User: A tyrosine sits on a helix beside the beta strands of the target, an RmlD-like substrate binding domain-containing protein from Paenibacillus. How does this 79-residue minibinder meet that site?

Target: MTAKERALRVIVTGTEGELGNTLVYGTNEPGIAVLGFSRSGMDVNDLEHCRQVVKRYQADAVIHCEPALPIRNVALAANEFGAKLVYVIQGDASEAEKEIGPLAHRAYIVQLDRELAHSPEPNKELSTFLVRLVLTDNYGLYQLSASGELAWHAFKQHKTWRSSVR

Starting binder: MSDFDPGGYSEAQAERLFEVFLDDIRELADGDEELVEEVKRDFVELAANRKINPDEILAYIRALARLIRNGRRPFLALR

Here is the predicted structure of the unmutated complex.
């Protein structure tokens, strides 16, 4: 179990964006193979294409970091093939949670403040953080600020460990 | 050097990417492990010097397969 493990395969969508570009080309996390897809390489508006990409590369996780691109088909494909999802947003976290539906329990929703989201400079620290999330099971909402503050709320989906929704 | 706008995958990432495509490459090489190593070297160099889409990597591999059929295996011409 612990000898040699193949590298985890992480698909990154939206490599045309500054964050996606930095994620793919600016990181080198041991044990992780990053596969960057531009819009032409992975058509997020085509569910079957998303399914084929996630399946073909046996993705362990997908990082979706371009807010202009819709998440729904990416999330459906990730859920179908058991991949984790890192969903980078600038907007309302509760709406993001609803968008990804049943995958929410295996997802990291990363909410950036405006300064981080609109930084003109490559942010290698943010990119490394996003890639490293995949190595954990610490699902939930992450709120990051340009000042370096981090708030993490474990992903409960309005359920607690001992109580049932009634 | 303060250049944090790399021209492609880091060398370590390129090697990990090669392993993602290794089954495809071995199938195309049809047991020729010397060719697999040659492809690896060229692939790592390409990926480290270009921002390349995985679909473009597949196209590169298929172009190499065409090259193999057309000239790198003289015994194929005798069959």
């Amino acid at each position: 179990m612990t000898a040699k493990e193949r590298a985890l395969r992480v698909i990154v969508t939206g490599t045309e964006g500054e964050l996606g570009n930095t994620l793919v080309y600016g990181t080198n996390e041991p044990g992780i193979a990053v596969l960057g897809f531009s819009r032409s390489g992975m058509d997020v508006n085509d569910l079957e294409h998303c399914r084929q990409v996630v399946k073909r590369y046996q993705a362990d996780a997908v990082i979706h970091c371009e807010p202009a691109l819709p998440i729904r088909n990416v999330a459906l494909a990730a859920n179908e093939f058991g991949a984790k999802l890192v969903y980078v947003i600038q907007g309302d976290a509760s709406e993001a949670e609803k968008e990804i539906g049943p995958l929410a329990h295996r997802a990291y929703i990363v909410q950036l403040d405006r300064e981080l989201a609109h930084s003109p400079e490559p942010n290698k620290e943010l990119s490394t953080f996003l890639v490293r999330l995949v190595l954990t099971d610490n699902y939930g909402l992450y709120q990051l600020s340009a000042s370096g503050e981090l708030a993490w709320h474990a992903f409960k989906q309005h359920k607690t460990w001992r109580s049932s929704v009634r | 050097m303060s250049d944090f706008d790399p021209g492609g995958y880091s060398e370590a990432q390129a090697e990990r990417l090669f392993e993602v495509f290794l089954d495809d490459i071995r199938e195309l090489a049809d047991g020729d492990e010397e060719l697999v190593e040659e492809v690896k070297r060229d692939f790592v160099e390409l990926a480290a010097n270009r921002k390349i889409n995985p679909d473009e990597i597949l196209a590169y591999i298929r172009a190499l397969a065409r090259l193999i059929r057309n000239g790198r295996r003289p015994f194929l011409a005798l069959r």

Advisor: The binder's loops gather around that tyrosine, the target's Y25, while its first helix lies along target residues I32 to L35. All structures and outcomes here are computed, and none has been checked by experiment. Each round is compared with the incumbent, the best design so far.

User: The first round pairs L17H with L58F. The binder's L17 rests on the target's L35, while L58 has no steady contact. Is the variant predicted to lose affinity?

Advisor: Yes, a great deal, and no reliable pose emerges. Polar histidine may suit the leucine surface poorly, but either mutation could be responsible.

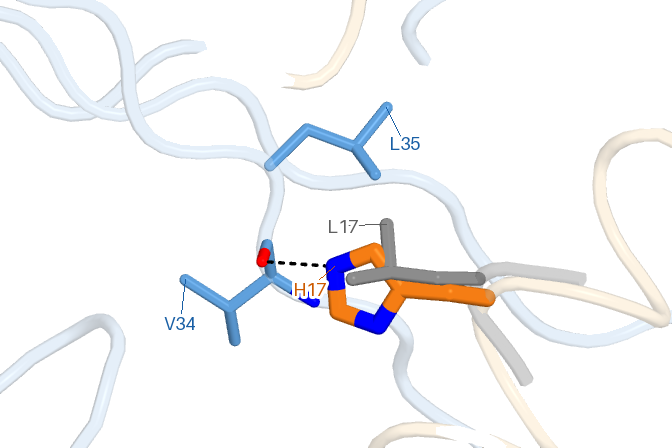
L17H near the target's V34 and L35, with the old side chain gray, the new one orange and target residues blue. These views use one predicted model apiece and draw its polar contacts as dashes; the text follows the consensus of the predictions, so the two can differ.

User: The binder's V20 lies against the target's R9. How would you rate V20D for predicted affinity?

Advisor: Strongly negative, most likely, with no dependable placement. Aspartate might seem a natural partner for arginine, but this position probably needs nonpolar packing.

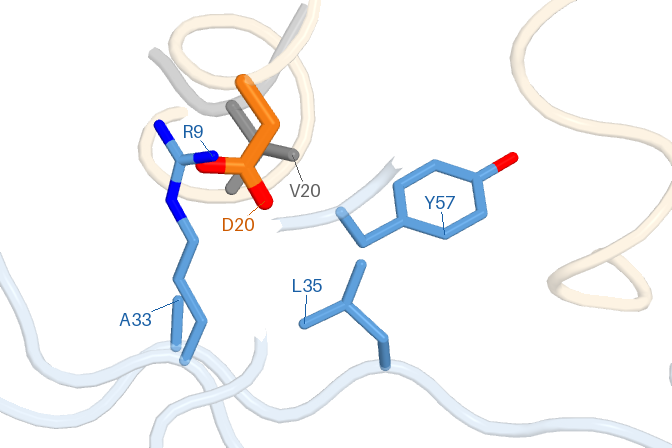
V20D laid onto the earlier pose, with the target's R9, A33, L35 and Y57.

User: The binder's R16 hydrogen-bonds to the target's N28 and I32 backbone, and touches its A33. Where is R16V predicted to land?

Advisor: Far below the incumbent. Valine touches the target's R9 and A33, but its side chain cannot make those hydrogen bonds, which plausibly explains the drop.

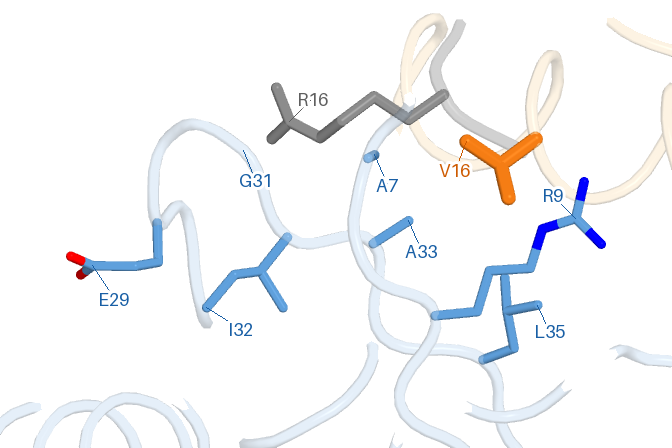
R16V with the target's R9, I32 and A33.

User: The binder's Y9 sits against the target's V24 and Y25 and hydrogen-bonds to its G36 backbone. Is Y9W a predicted improvement or regression?

Advisor: A large regression, leaving the pose uncertain. Tryptophan is bulkier and lacks the hydroxyl, so it may neither fit nor reach that backbone.

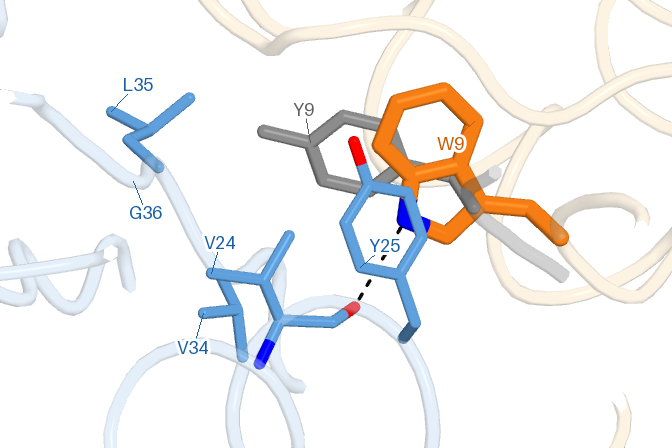
Y9W with the target's V24, Y25 and G36.

User: R16E changes the arginine that bonds to the target's N28 and I32. Is tighter binding expected?

Advisor: No, predicted binding is far weaker, without a trustworthy pose. Glutamate cannot donate hydrogen bonds to backbone carbonyls, and the target's nearby E29 may repel it.

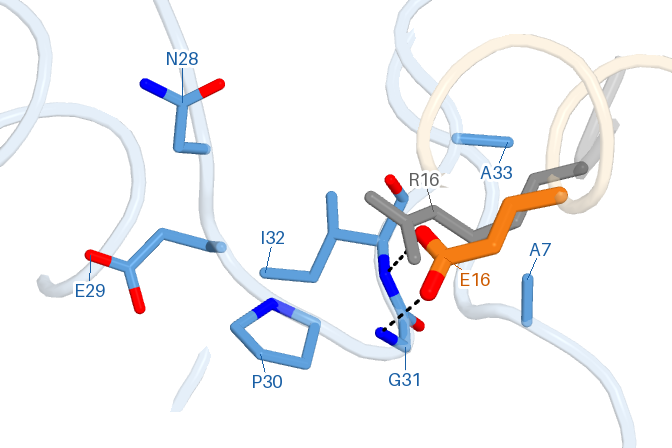
R16E with the target's N28, E29 and I32.

User: Next come A12K and L17Y together. A12 grazes the target's N28, and L17 rests on its L35. Do they compromise predicted binding?

Advisor: Yes, severely, and the binder finds no convincing position. Both add bulk, so crowding is plausible, though their effects cannot be separated.

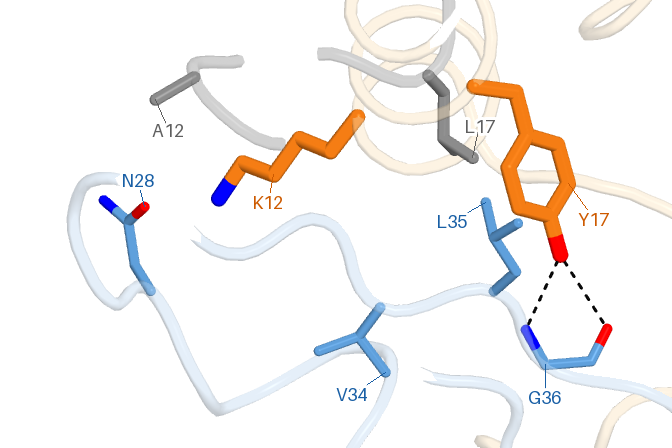
L17Y and A12K with the target's N28, V34 and L35.

User: R16K keeps the positive charge facing the target's N28, I32 and A33. Does it lose affinity in the model?

Advisor: Yes, heavily. Lysine still bonds to the target's N28 and I32 but leaves its A33, and the binder's Q13 trades its bonds to the target's I32 and V34 backbone for one to T27. Charge alone seems insufficient; arginine's broad, flat tip may matter.

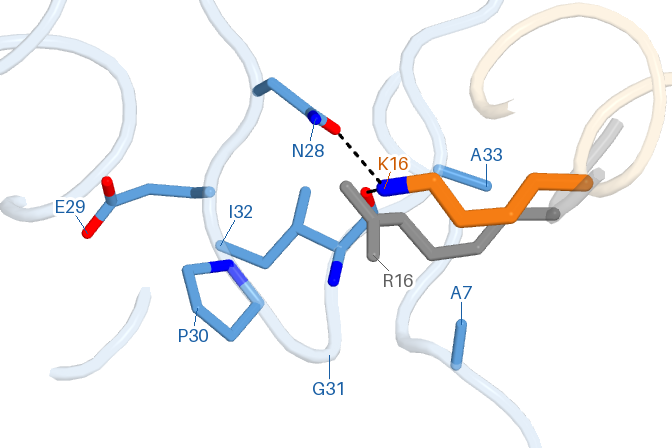
R16K with the target's N28, I32 and A33.

User: How do you rate R16G with E19A? R16 has those same partners, and E19 only brushes the target's R9.

Advisor: Very negative in the prediction, with no credible pose. Losing arginine fits the earlier rounds, and glycine may loosen the helix, but E19A could contribute too.

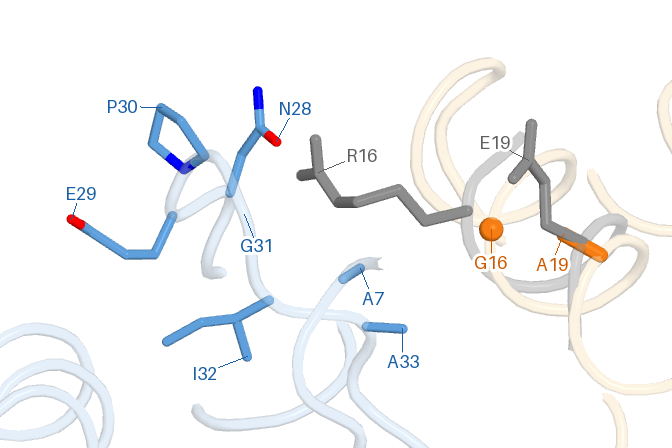
R16G and E19A laid onto the earlier pose, with the target's N28, I32 and A33.

User: The binder's F21 leans on the target's Y57. Where does the model put F21E?

Advisor: Below the incumbent. Glutamate forms a salt bridge with the target's R56, but the pose shifts and the binder's L17 leaves the target's L35. An exposed charge pair apparently cannot replace the aromatic packing.

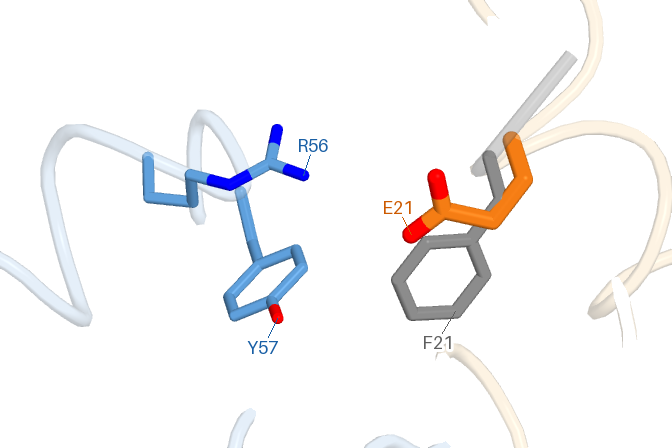
F21E with the target's R56 and Y57.

User: L58, in the binder's third helix, has no lasting target contact. Is L58A an improvement or a regression?

Advisor: A predicted regression. Alanine has no steady contact either, yet the binder shifts, pulling its P6 off the target's Y25 and rearranging its Q13 hydrogen bonds. Leucine may support the binder's own fold.

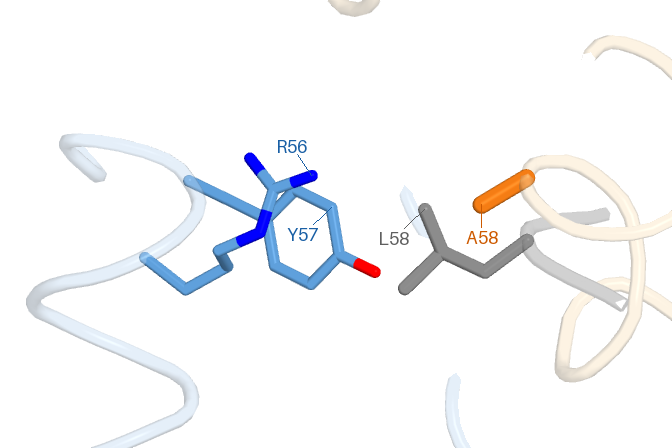
L58A with the target's R56 and Y57.

User: Now F4K with L17V. F4 skims the target's P122 and K124, and L17 rests on its L35. Does the variant bind more tightly?

Advisor: Yes, it is predicted to, and it becomes the incumbent with both mutations. K4 grazes the target's P122, and V17 keeps the L35 contact. The binder's Q13 gains packing on the target's A33, and R16 on its G31. A smaller side chain may let the helix settle, though neither mutation is tested alone.

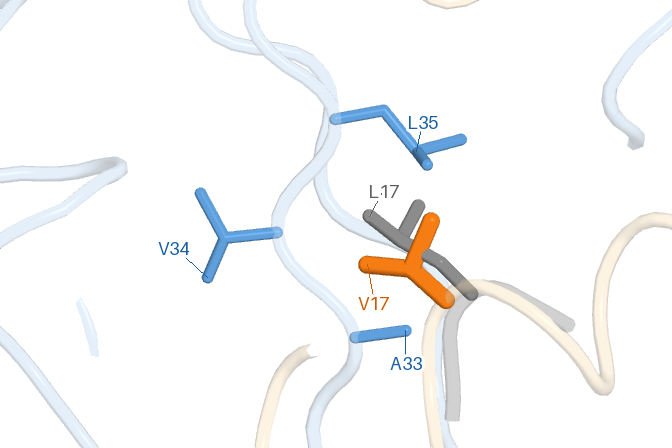
L17V with the target's A33, V34 and L35.

User: What about P6R with R16N? P6 touches the target's Y25, while R16 now spans its N28, E29, G31, I32 and A33. Is predicted binding compromised?

Advisor: Yes, it is. R6 finds no steady partner, and N16 keeps the bonds to the target's backbone but loses its N28. Either the lost ring packing or the shorter reach could account for it.

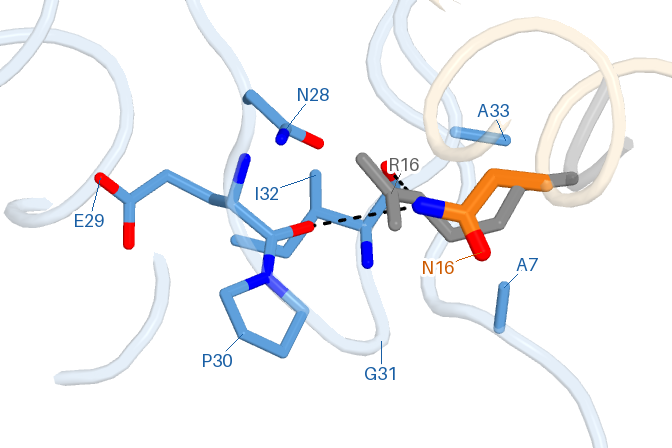
R16N with the target's N28, E29 and I32.

User: S10N comes with F21G. S10 lightly touches the target's T27 and N28, and F21 leans on its Y57. Is affinity lost?

Advisor: Yes, the predicted loss is large. N10 settles against the target's N28, while G21 has no steady contact. Removing the ring and putting glycine in a helix seems the likelier cause, but the pairing leaves that open.

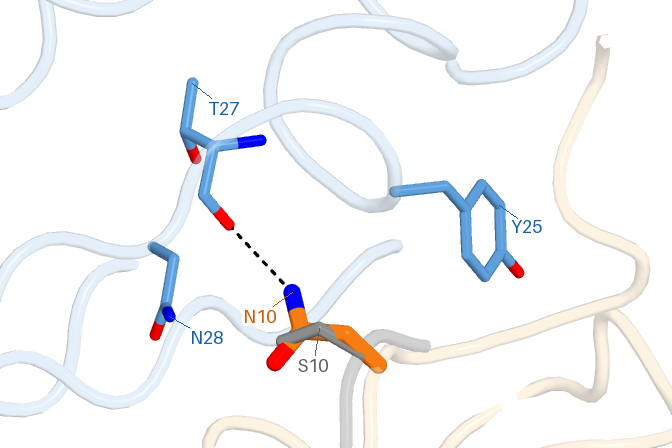
S10N with the target's Y25, T27 and N28.

User: The binder's K4 just reaches the target's P122. How do you rate K4P?

Advisor: Null for predicted affinity, most likely, so the incumbent keeps K4. Proline makes no steady contact, suggesting that lysine adds little at the interface.

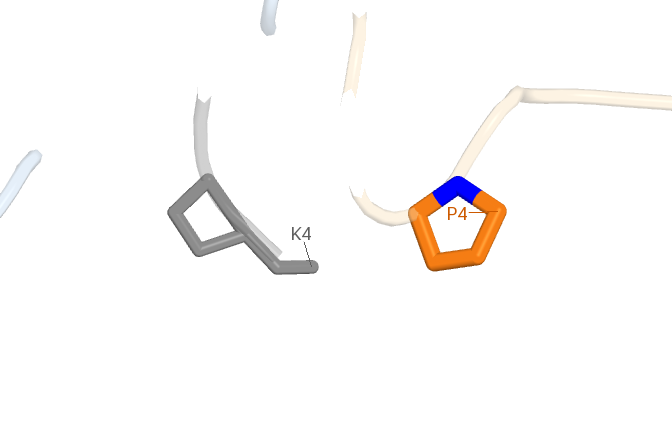
K4P, with the old binder laid onto the new pose and no target residue close enough to draw.

User: The binder's K51 hydrogen-bonds to the target's N21 and lies against its Y25. Where does K51R land?

Advisor: Below the incumbent, by prediction. Arginine keeps both contacts, but the binder's P6 leaves the target's Y25, and Q13 loses packing on its A33 and V34. The larger tip may displace its neighbors.

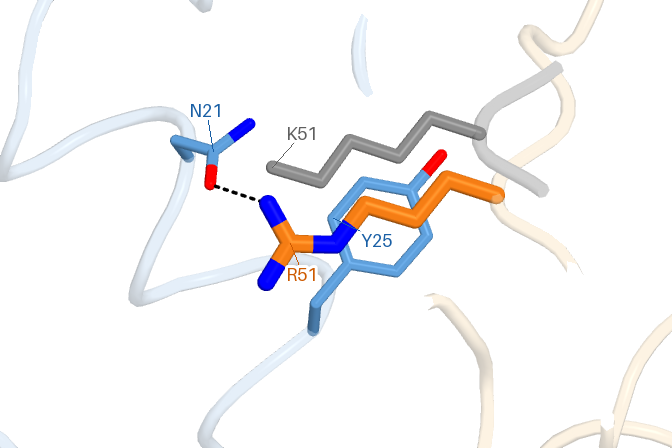
K51R with the target's N21 and Y25.

User: V20 now touches the target's R9 and L35. Is V20A an improvement or a regression?

Advisor: A large computed regression, with no reliable pose. Together with V20D, this suggests that the position needs valine's nonpolar bulk.

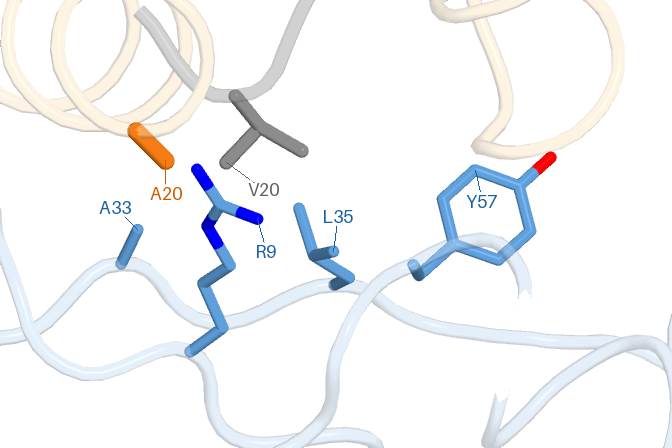
V20A with the target's R9, A33, L35 and Y57.

User: The binder's N53, in a loop, now only skirts the target's G36 and S38. Does N53L bind more tightly?

Advisor: Yes, in the prediction, and it is carried forward. Leucine lightly touches the target's T15, Y25, G36 and S38, and the binder's R16 picks up the target's A7. A nonpolar group may suit this spot better, though such faint contacts explain little.

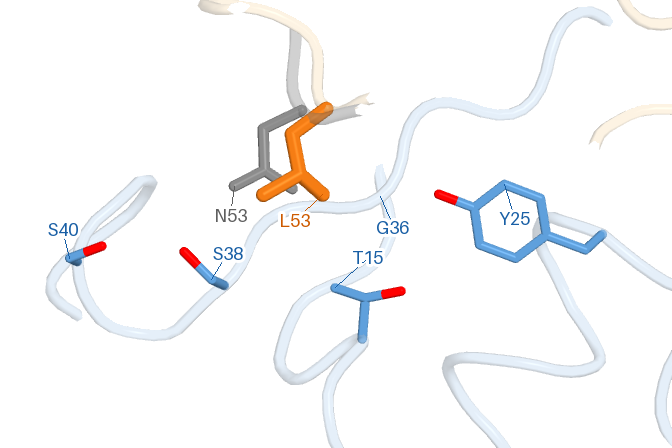
N53L with the target's T15, Y25, G36 and S38.

User: The binder's P54, in the third helix, sits on the target's L35, G36, F37 and Y57. Does P54A compromise binding?

Advisor: No, it is a predicted improvement and becomes the incumbent. Alanine keeps the target's L35 and F37 and forms a backbone hydrogen bond with its G36, probably through the amide hydrogen that proline lacks. The binder's I52 backbone also bonds to the target's Y25, and L53 packs more firmly, although Q13 loses some contact.

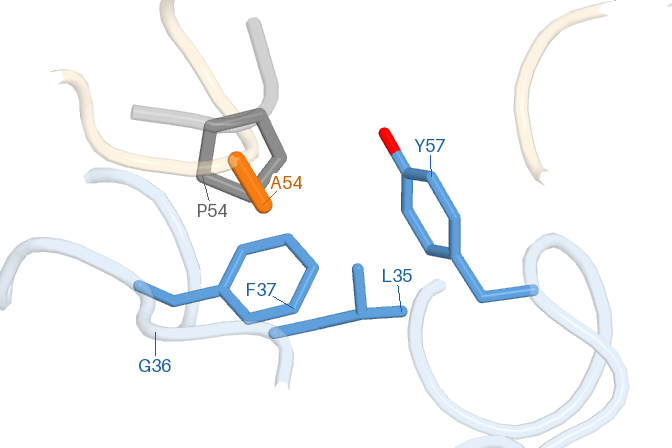
P54A with the target's L35, G36, F37 and Y57.

User: Which design is best overall?

Advisor: The one carrying F4K, L17V, N53L and P54A. It is predicted to bind far better than the start, with a confidently modelled interface.

Final binder: MSDKDPGGYSEAQAERVFEVFLDDIRELADGDEELVEEVKRDFVELAANRKILADEILAYIRALARLIRNGRRPFLALR

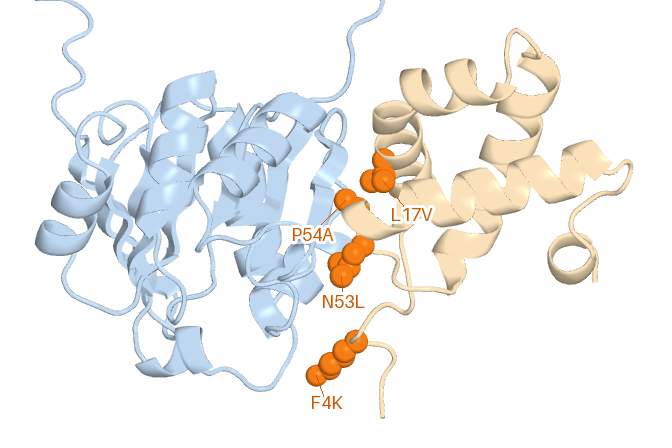
The final complex, with the target pale blue, the binder pale orange and side chains that differ from the start as orange spheres.

User: So what does this target want from a binder?

Advisor: Along the first helix, the predictions favor arginine at 16, bonding to the target's N28 and the backbone of its E29 and I32. They favor compact nonpolar side chains at 17 and 20 over the target's L35, and an aromatic ring at 21 against its Y57. Around the target's Y25, they favor keeping the binder's P6, Y9 and K51. Near the target's G36, they favor leucine at 53 and a small residue with a free backbone amide at 54.

The binder's Q13 also bonds to the target's I32 backbone, D24 pairs with its R56, and D55 bonds to its S38, though none is varied here.

The predictions argue against replacing the binder's R16, even with lysine, putting acids at 20 or 21, shrinking V20 or L58, and enlarging Y9 or K51. Rings at 17 and glycines in the first helix also look unfavorable, though they appear only in paired mutations.